A leucine on a β-strand, flanked by nearby prolines, lies at the centre of the site that this nanobody covers on the DUF493 domain-containing protein from Cytophagales. All structures and binding effects described here are computed estimates and await experimental confirmation.

Target sequence: MKEKFNEAAFKERLEAQTSFPTLYPFKFIVPKKSLAELKALFPNRQLVFKDSSKGNYTSVSFQLMVPNSERILEVYRKAATVEGLIAL

Starting nanobody: QVQLVESGGGLVQAGGSLRLSCAASGFTYPISLMRWYRQAPGKEREWVAAILTSDGTTYYADSVKGRFTISRDNAKNTVYLQMNSLKPEDTAVYYCNVQVFPNPYTSIDYWGQGTQVTVSA

Structure prediction before any mutation:
Amino acid sequence: MKEKFNEAAFKERLEAQTSFPTLYPFKFIVPKKSLAELKALFPNRQLVFKDSSKGNYTSVSFQLMVPNSERILEVYRKAATVEGLIAL
Amino acid sequence: QVQLVESGGGLVQAGGSLRLSCAASGFTYPISLMRWYRQAPGKEREWVAAILTSDGTTYYADSVKGRFTISRDNAKNTVYLQMNSLKPEDTAVYYCNVQVFPNPYTSIDYWGQGTQVTVSA
Repeated sequence: MKEKFNEAAFKERLEAQTSFPTLYPFKFIVPKKSLAELKALFPNRQLVFKDSSKGNYTSVSFQLMVPNSERILEVYRKAATVEGLIAL
Repeated sequence: QVQLVESGGGLVQAGGSLRLSCAASGFTYPISLMRWYRQAPGKEREWVAAILTSDGTTYYADSVKGRFTISRDNAKNTVYLQMNSLKPEDTAVYYCNVQVFPNPYTSIDYWGQGTQVTVSA
């Protein structure tokens, strides 16, 4: 494991800015080859896709009703398992 | 102009009922989530109930489950909170909140000015 996202700092910032429960907007950028893997992790979501101009990457957006900041972190941890994924 | 107008607050005896309303107008984006919060004197604001406009799914804080019901009139962009079996602990200013998404990854919250609910023993 090379780098750990500073979850404590991110969680603190979320809690300062957000009134929970909230509908939280997630956005991920993935290589096209990884899109199927990402879709499999979020099978019951209304995913919105937008391809890059060259078609090598796809942005994936969805909104999820979340009760607290820990649930948001869980989604980011789950998404981070996807090869080549960048969280925005 | 965006407006949220709460109404229906007042004084009621314990065991009684009140129905709060929040009328939303002037929004250029569809409302995605409607919520009620409350704040008692000297306490932090707390969430009470929420409703998703997409499918009508409702959510409640444990302290109000079985007593309060959130509902929505899609045609009027109005959310309601039916409060039954009221307790003195429910005394608070009740705030309406709505959430819109101008694009899929940006949320904006709007807050009403609040309506007072007082439950006497």

Numbering is sequential along each chain and follows no antibody scheme. In the starting model, that leucine, target Leu23, meets binder Leu52, Gln99 and Phe101. Binder Arg35, Tyr37, Trp47 and Trp111 face the preceding target loop, Ser19 to Pro21. Binder Leu33 and Tyr59 rest against target Met65, and binder Tyr105 reaches target Lys27. Each candidate is made from, and compared with, the best design so far, called the incumbent.

Candidate 1 carries F101Y and Y105L in CDR3. Phe101 lies against target Leu23, Pro25 and Gln63, and Tyr105 against target Lys27. Predicted affinity is lower, and the starting design stays. The complex cannot be modelled reliably, so the cause is open: the added hydroxyl may fit poorly at 101, or leucine may be a poor partner for the lysine.

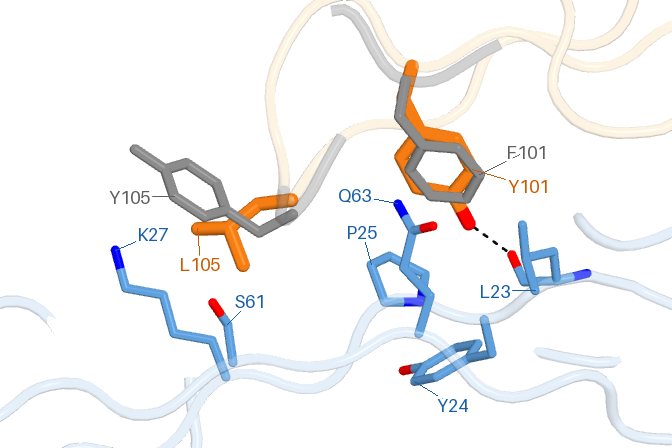
F101Y and Y105L near target Leu23, Pro25, Lys27 and Gln63, with old side chains gray, new ones orange and target residues blue. Throughout, dashed lines are the polar contacts of just the one model drawn; the discussion ignores those that don't recur across predictions.

Candidate 2 combines F101Y with Y105K and Y59A, altering the same CDR3 rings and the CDR2 tyrosine that covers target Met65. The predicted loss is large, and no dependable binding geometry emerges. Alanine plausibly leaves the methionine uncovered, while a lysine at 105 would face the like charge of target Lys27.

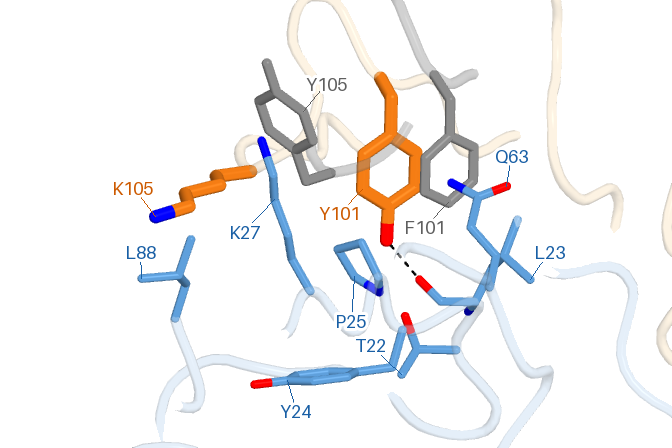
F101Y and Y105K beside target Leu23, Pro25, Lys27 and Gln63.

In candidate 3, L33K replaces the CDR1 leucine that touches target Thr22 and Met65, and Y59F removes the hydroxyl from the ring beside that methionine. This is expected to be a much weaker binder. Its placement is uncertain, but burying a charge on a largely nonpolar patch seems the likelier problem.

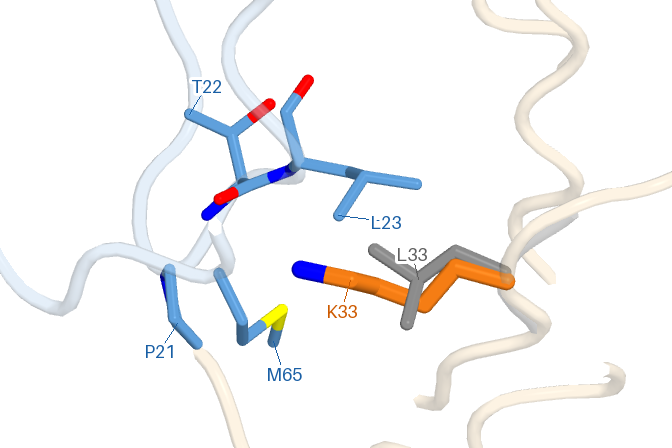
L33K, laid onto the earlier pose, with target Thr22, Leu23 and Met65.

Candidate 4 pairs R35M with Y105W. Arg35 hydrogen-bonds to the backbone of target Ser19 and Pro21, while Tyr105 leans on target Lys27. The pair is predicted to impair binding severely and yields no trustworthy pose. Methionine cannot donate the arginine's hydrogen bonds, which may release the target loop, although the bulkier tryptophan could also contribute.

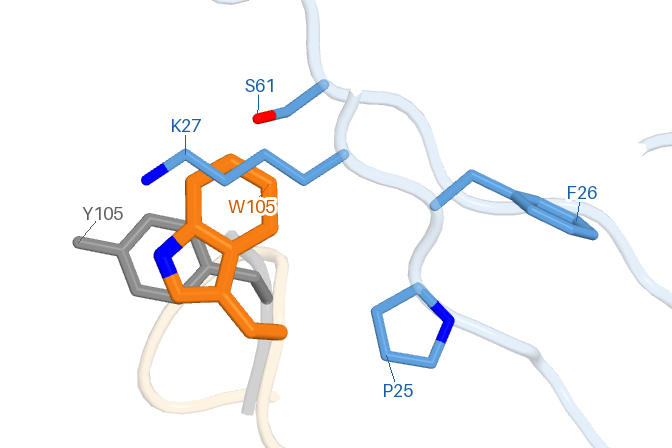
Y105W, laid onto the earlier pose, near target Pro25, Lys27 and Ser61.

Candidate 5 introduces Y29F, M34N and Y105D. Of the original residues, only Tyr105 steadily touches the target, at Lys27. Predicted affinity is higher, and all three substitutions pass into the new incumbent. Asp105 keeps the packing against the lysine and adds a salt bridge, while binder Pro104 gains contact with target Val48 and a backbone hydrogen bond to target Gln63. Charge pairing and a resettled CDR3 may help, but the CDR1 substitutions could matter as much by acting indirectly.

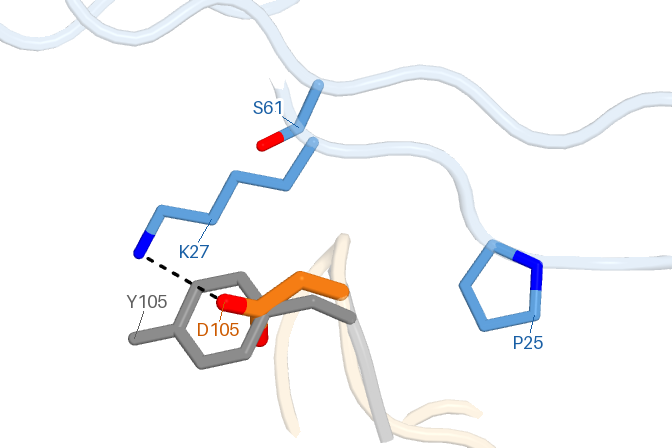
Y105D with target Pro25, Lys27 and Ser61.

Candidate 6 makes R35Q and Y59H, changing the arginine bonded to the target loop and the tyrosine on target Met65. A large predicted loss follows, with the nanobody's position unresolved. Glutamine can donate hydrogen bonds but may be too short to reach the loop, and histidine offers the methionine a smaller, more polar ring.

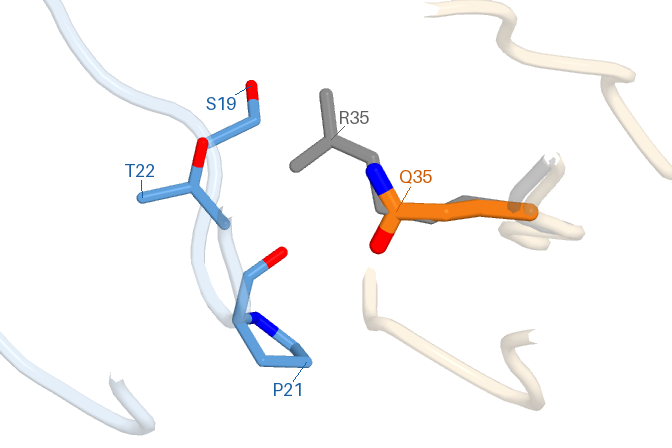
R35Q, superposed on the earlier pose, with target Ser19, Pro21 and Thr22.

Q99H and F101L make up candidate 7. Gln99 hydrogen-bonds to target Thr22 and the backbone of target Leu23, next to the patch under Phe101. Predicted affinity is much lower, and the new contacts cannot be assigned. Histidine may not reproduce the amide's bonding geometry, and leucine lacks the flat face that suits packing against a proline.

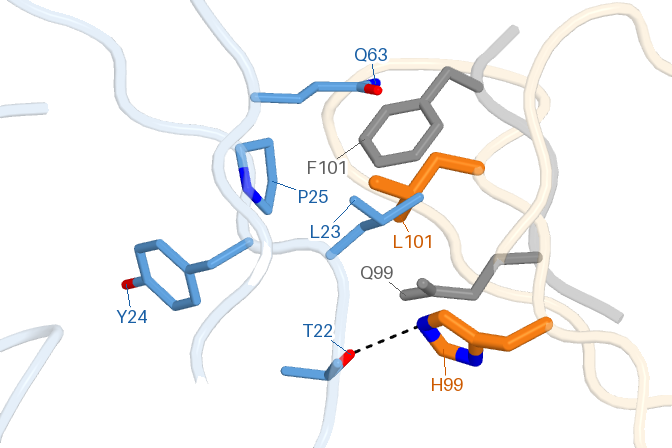
Q99H and F101L beside target Thr22, Leu23, Pro25 and Gln63.

Candidate 8 carries S32W and F101T. Ser32 only grazes target Leu23, whereas Phe101 covers it along with target Pro25 and Gln63. A far weaker binder is expected, and the model settles on no clear arrangement. Threonine probably leaves the patch underfilled, and tryptophan may crowd its edge.

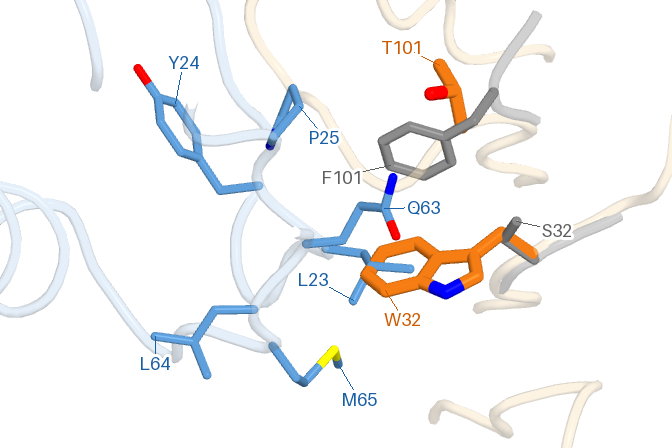
S32W and F101T, laid onto the earlier pose, near target Leu23, Pro25, Gln63 and Met65.

In candidate 9, L33R and Y59T replace both binder side chains that rest on target Met65. The substitutions are predicted to impair binding greatly. With no reliable pose to inspect, the inference is that a charged arginine and a short threonine make a poor hydrophobic cover for the methionine.

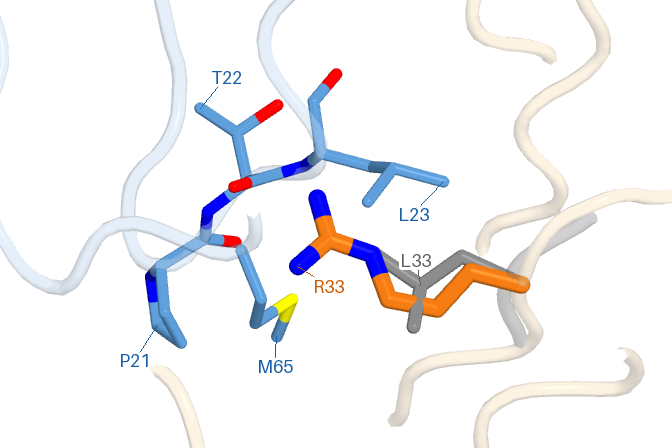
L33R, superposed on the earlier pose, with target Thr22, Leu23 and Met65.

Candidate 10 joins L33M, at the contact with target Thr22 and Met65, to F101N, over target Leu23 and Pro25. The predicted loss is large and the docking uncertain. Because methionine remains hydrophobic, suspicion falls more on the small, polar asparagine, though neither change is tested alone.

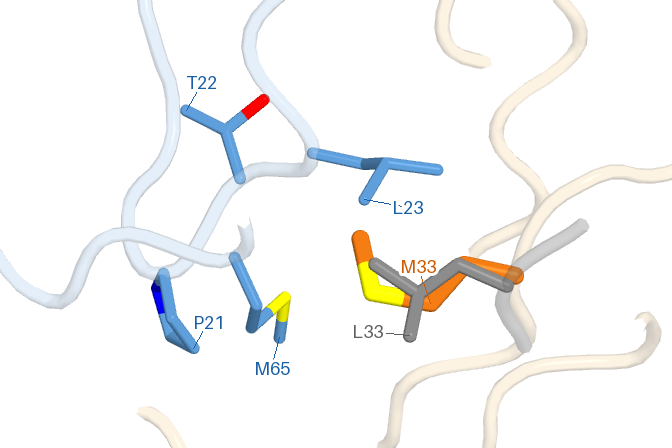
L33M near target Pro21, Thr22, Leu23 and Met65.

Candidate 11 makes Q99L and S107Y. Gln99 bonds to target Thr22 and Leu23, and Ser107 brushes target Pro25. Predicted affinity is far lower, without a well-defined complex. A leucine side chain cannot hydrogen-bond to the strand, and tyrosine may be too large for the space beside the proline.

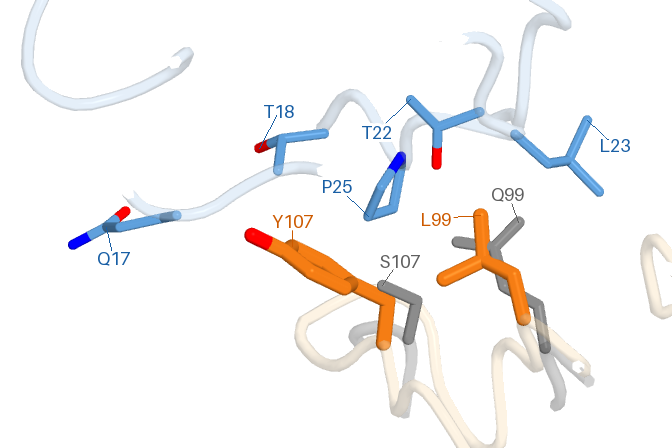
Q99L and S107Y, laid onto the earlier pose, with target Thr22, Leu23 and Pro25.

Candidate 12 introduces T53V in CDR2 and D109E in CDR3, where neither original residue holds a lasting target contact. The pair is predicted to improve binding and is carried forward. Glu109 now hydrogen-bonds to target Ser19, while binder Tyr37 loses its packing and hydrogen bond with that serine. Val53 stays off the target. Glutamate's extra methylene plausibly supplies the reach that aspartate lacks, although an indirect contribution from valine is possible.

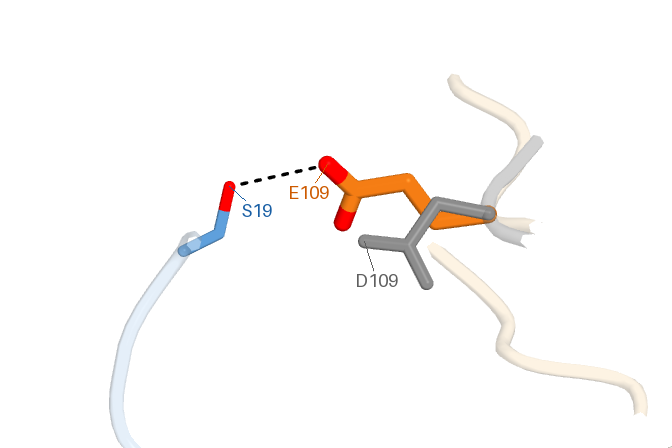
D109E with target Ser19.

Candidate 13 carries D105Y, which returns tyrosine to the position salt-bridged to target Lys27, and I108V, at a residue with no regular target contact. Predicted affinity is essentially unchanged, so the incumbent stays. Tyr105 lies against the lysine without a salt bridge, and Val108 gains no partner. Unless valine masks a loss, aromatic packing serves about as well here as charge pairing.

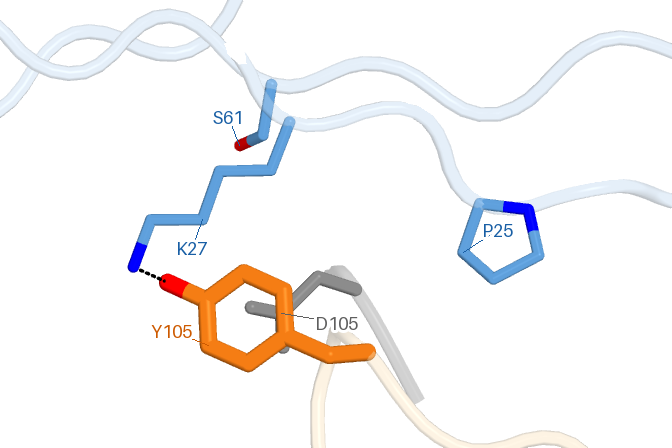
D105Y beside target Pro25, Lys27 and Ser61.

In candidate 14, L33Y replaces the leucine on target Thr22 and Met65, and F101Y extends the ring on target Leu23, Pro25 and Gln63. It is expected to be a much weaker binder, and its orientation is unclear. Both sites may be too snug for larger side chains tipped with a hydroxyl.

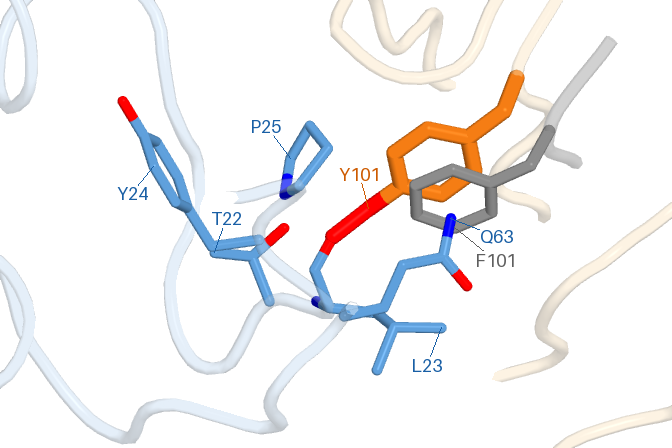
F101Y with target Thr22, Leu23, Pro25 and Gln63.

Candidate 15 restores starting residues through N34M, V53T and D105Y. Asp105 pairs with target Lys27, while Asn34 and Val53 have no stable target partners. The result is a predicted loss. Tyr105 both touches and hydrogen-bonds to the lysine, binder Glu109 gains a bond to the backbone of target Ser19, and Met34 and Thr53 remain uninvolved. These contacts do not explain the loss, but comparison with candidate 13 suggests an indirect role for position 34, position 53 or both.

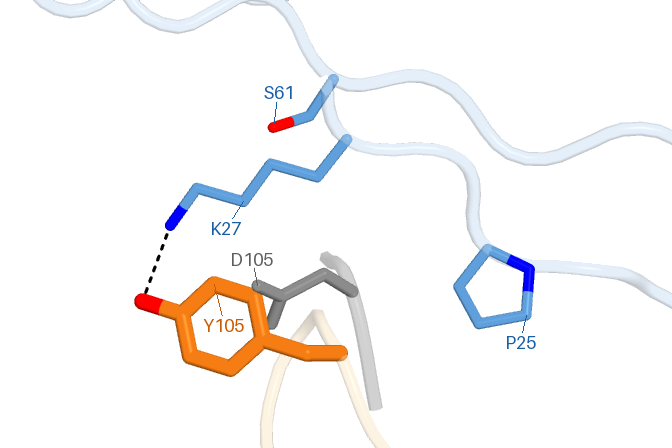
D105Y near target Pro25, Lys27 and Ser61.

Candidate 16 combines S32F, at the fringe of target Leu23, with L33R, against target Thr22 and Met65. Predicted affinity is much lower, and no credible placement is found. As in candidate 9, arginine probably suits the leucine's niche poorly, and phenylalanine may add crowding.

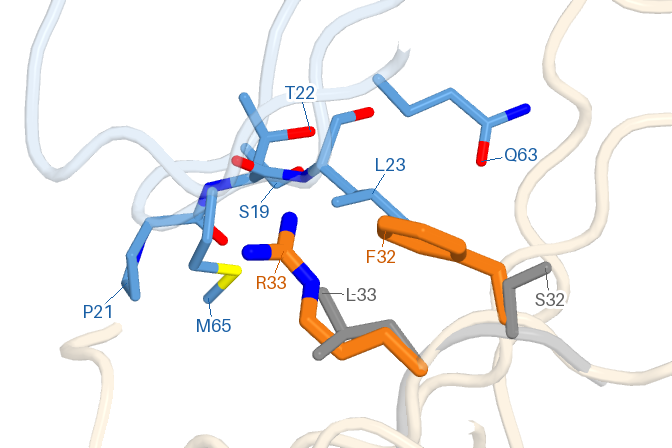
S32F and L33R, laid onto the earlier pose, with target Thr22, Leu23, Gln63 and Met65.

Candidate 17 makes the same serine and leucine acidic, through S32D and L33D. This is predicted to impair binding severely. The nanobody adopts a different pose, with Asp32 just reaching target Gln63 and Asp33 against target Leu23. Charge of either sign thus appears to be a poor replacement for the leucine's nonpolar surface.

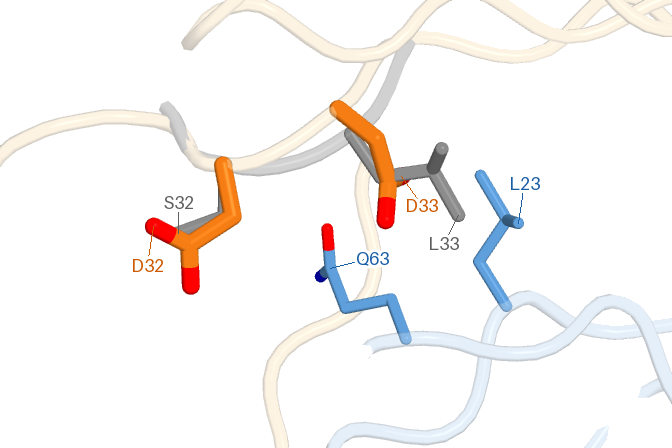
S32D and L33D near target Leu23 and Gln63, with the old binder laid onto the new pose.

Candidate 18 carries R35T and Y59V, shortening the arginine bonded to target Ser19 and Pro21 and the tyrosine on target Met65. A weaker binder is expected. The binding geometry changes, placing Thr35 on target Met65 and Val59 on target Pro21 and Met65. This packing apparently does not make up for the lost backbone bonds and aromatic ring.

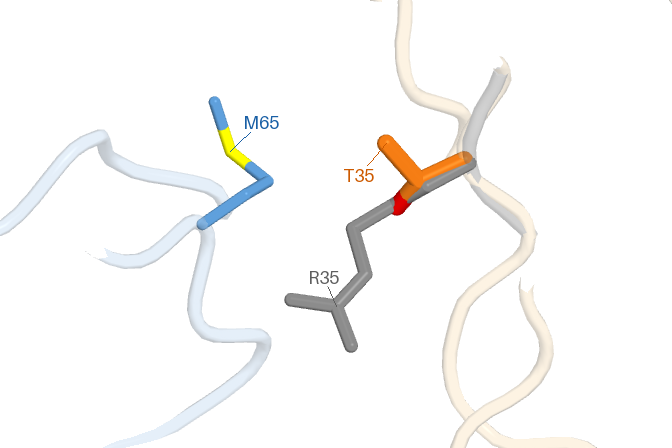
R35T beside target Met65, with the old binder laid onto the new pose.

Candidate 19 introduces T58I and S107P, at positions with no persistent target contact in the current incumbent. There is a predicted gain, and both substitutions are kept. Pro107 settles against target Pro25, while Ile58 makes no steady contact. Proline may add nonpolar packing and stiffen CDR3, though its effect cannot be separated from that of the isoleucine.

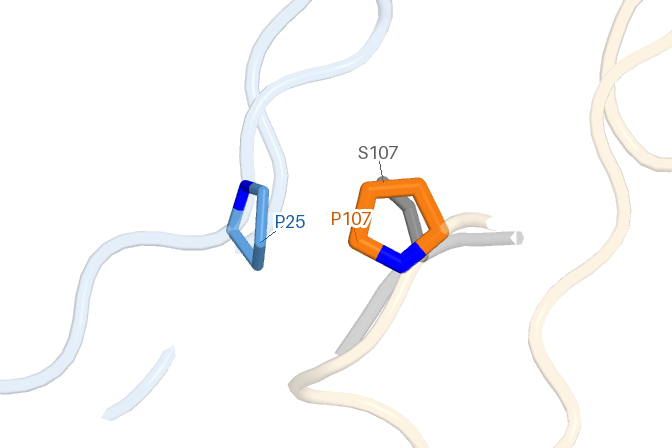
S107P with target Pro25.

The best design overall is candidate 19: QVQLVESGGGLVQAGGSLRLSCAASGFTFPISLNRWYRQAPGKEREWVAAILVSDGTIYYADSVKGRFTISRDNAKNTVYLQMNSLKPEDTAVYYCNVQVFPNPDTPIEYWGQGTQVTVSA

It carries Y29F, M34N, T53V, T58I, Y105D, S107P and D109E. Its predicted affinity is far higher than that of the starting nanobody, and its interface is modelled with moderate confidence.

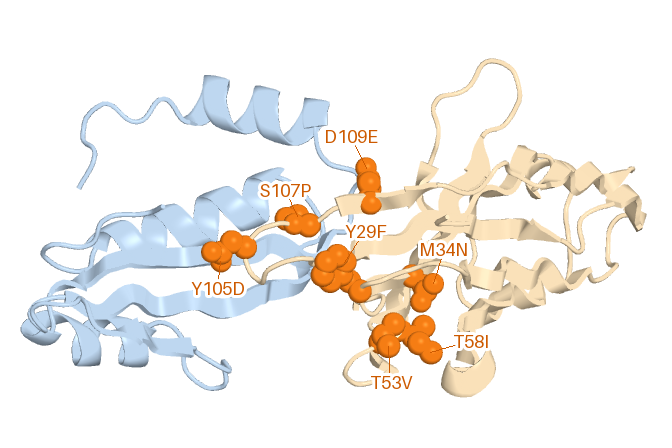
The final complex, with the target pale blue, the binder pale orange and side chains that differ from the start as orange spheres.

Against this target, the predictions favor keeping the central contacts intact. Binder Leu33 and Tyr59 supply an aliphatic side chain and an aromatic ring for target Met65, and binder Phe101 supplies a nonpolar ring for target Leu23, Pro25 and Gln63. Binder Arg35 offers a long hydrogen-bond donor to the target loop backbone, and binder Gln99 an amide to the adjoining strand. Binder Tyr37, Trp47 and Leu52 also contact this stretch but are never varied.

Around that centre, the predictions favor modest additions: a compact proline at 107 against target Pro25, and a glutamate at 109 long enough to reach target Ser19. Either aspartate or tyrosine at 105 appears to suit target Lys27, and binder Asn34 and Val53 seem worth retaining together. Because every candidate changes several residues, these individual preferences remain inferences. The predictions disfavor combinations that put charge or a ring at 33, shorten 35 or 59, remove the amide at 99, replace the phenylalanine at 101, or add bulky aromatics at 32 or 107.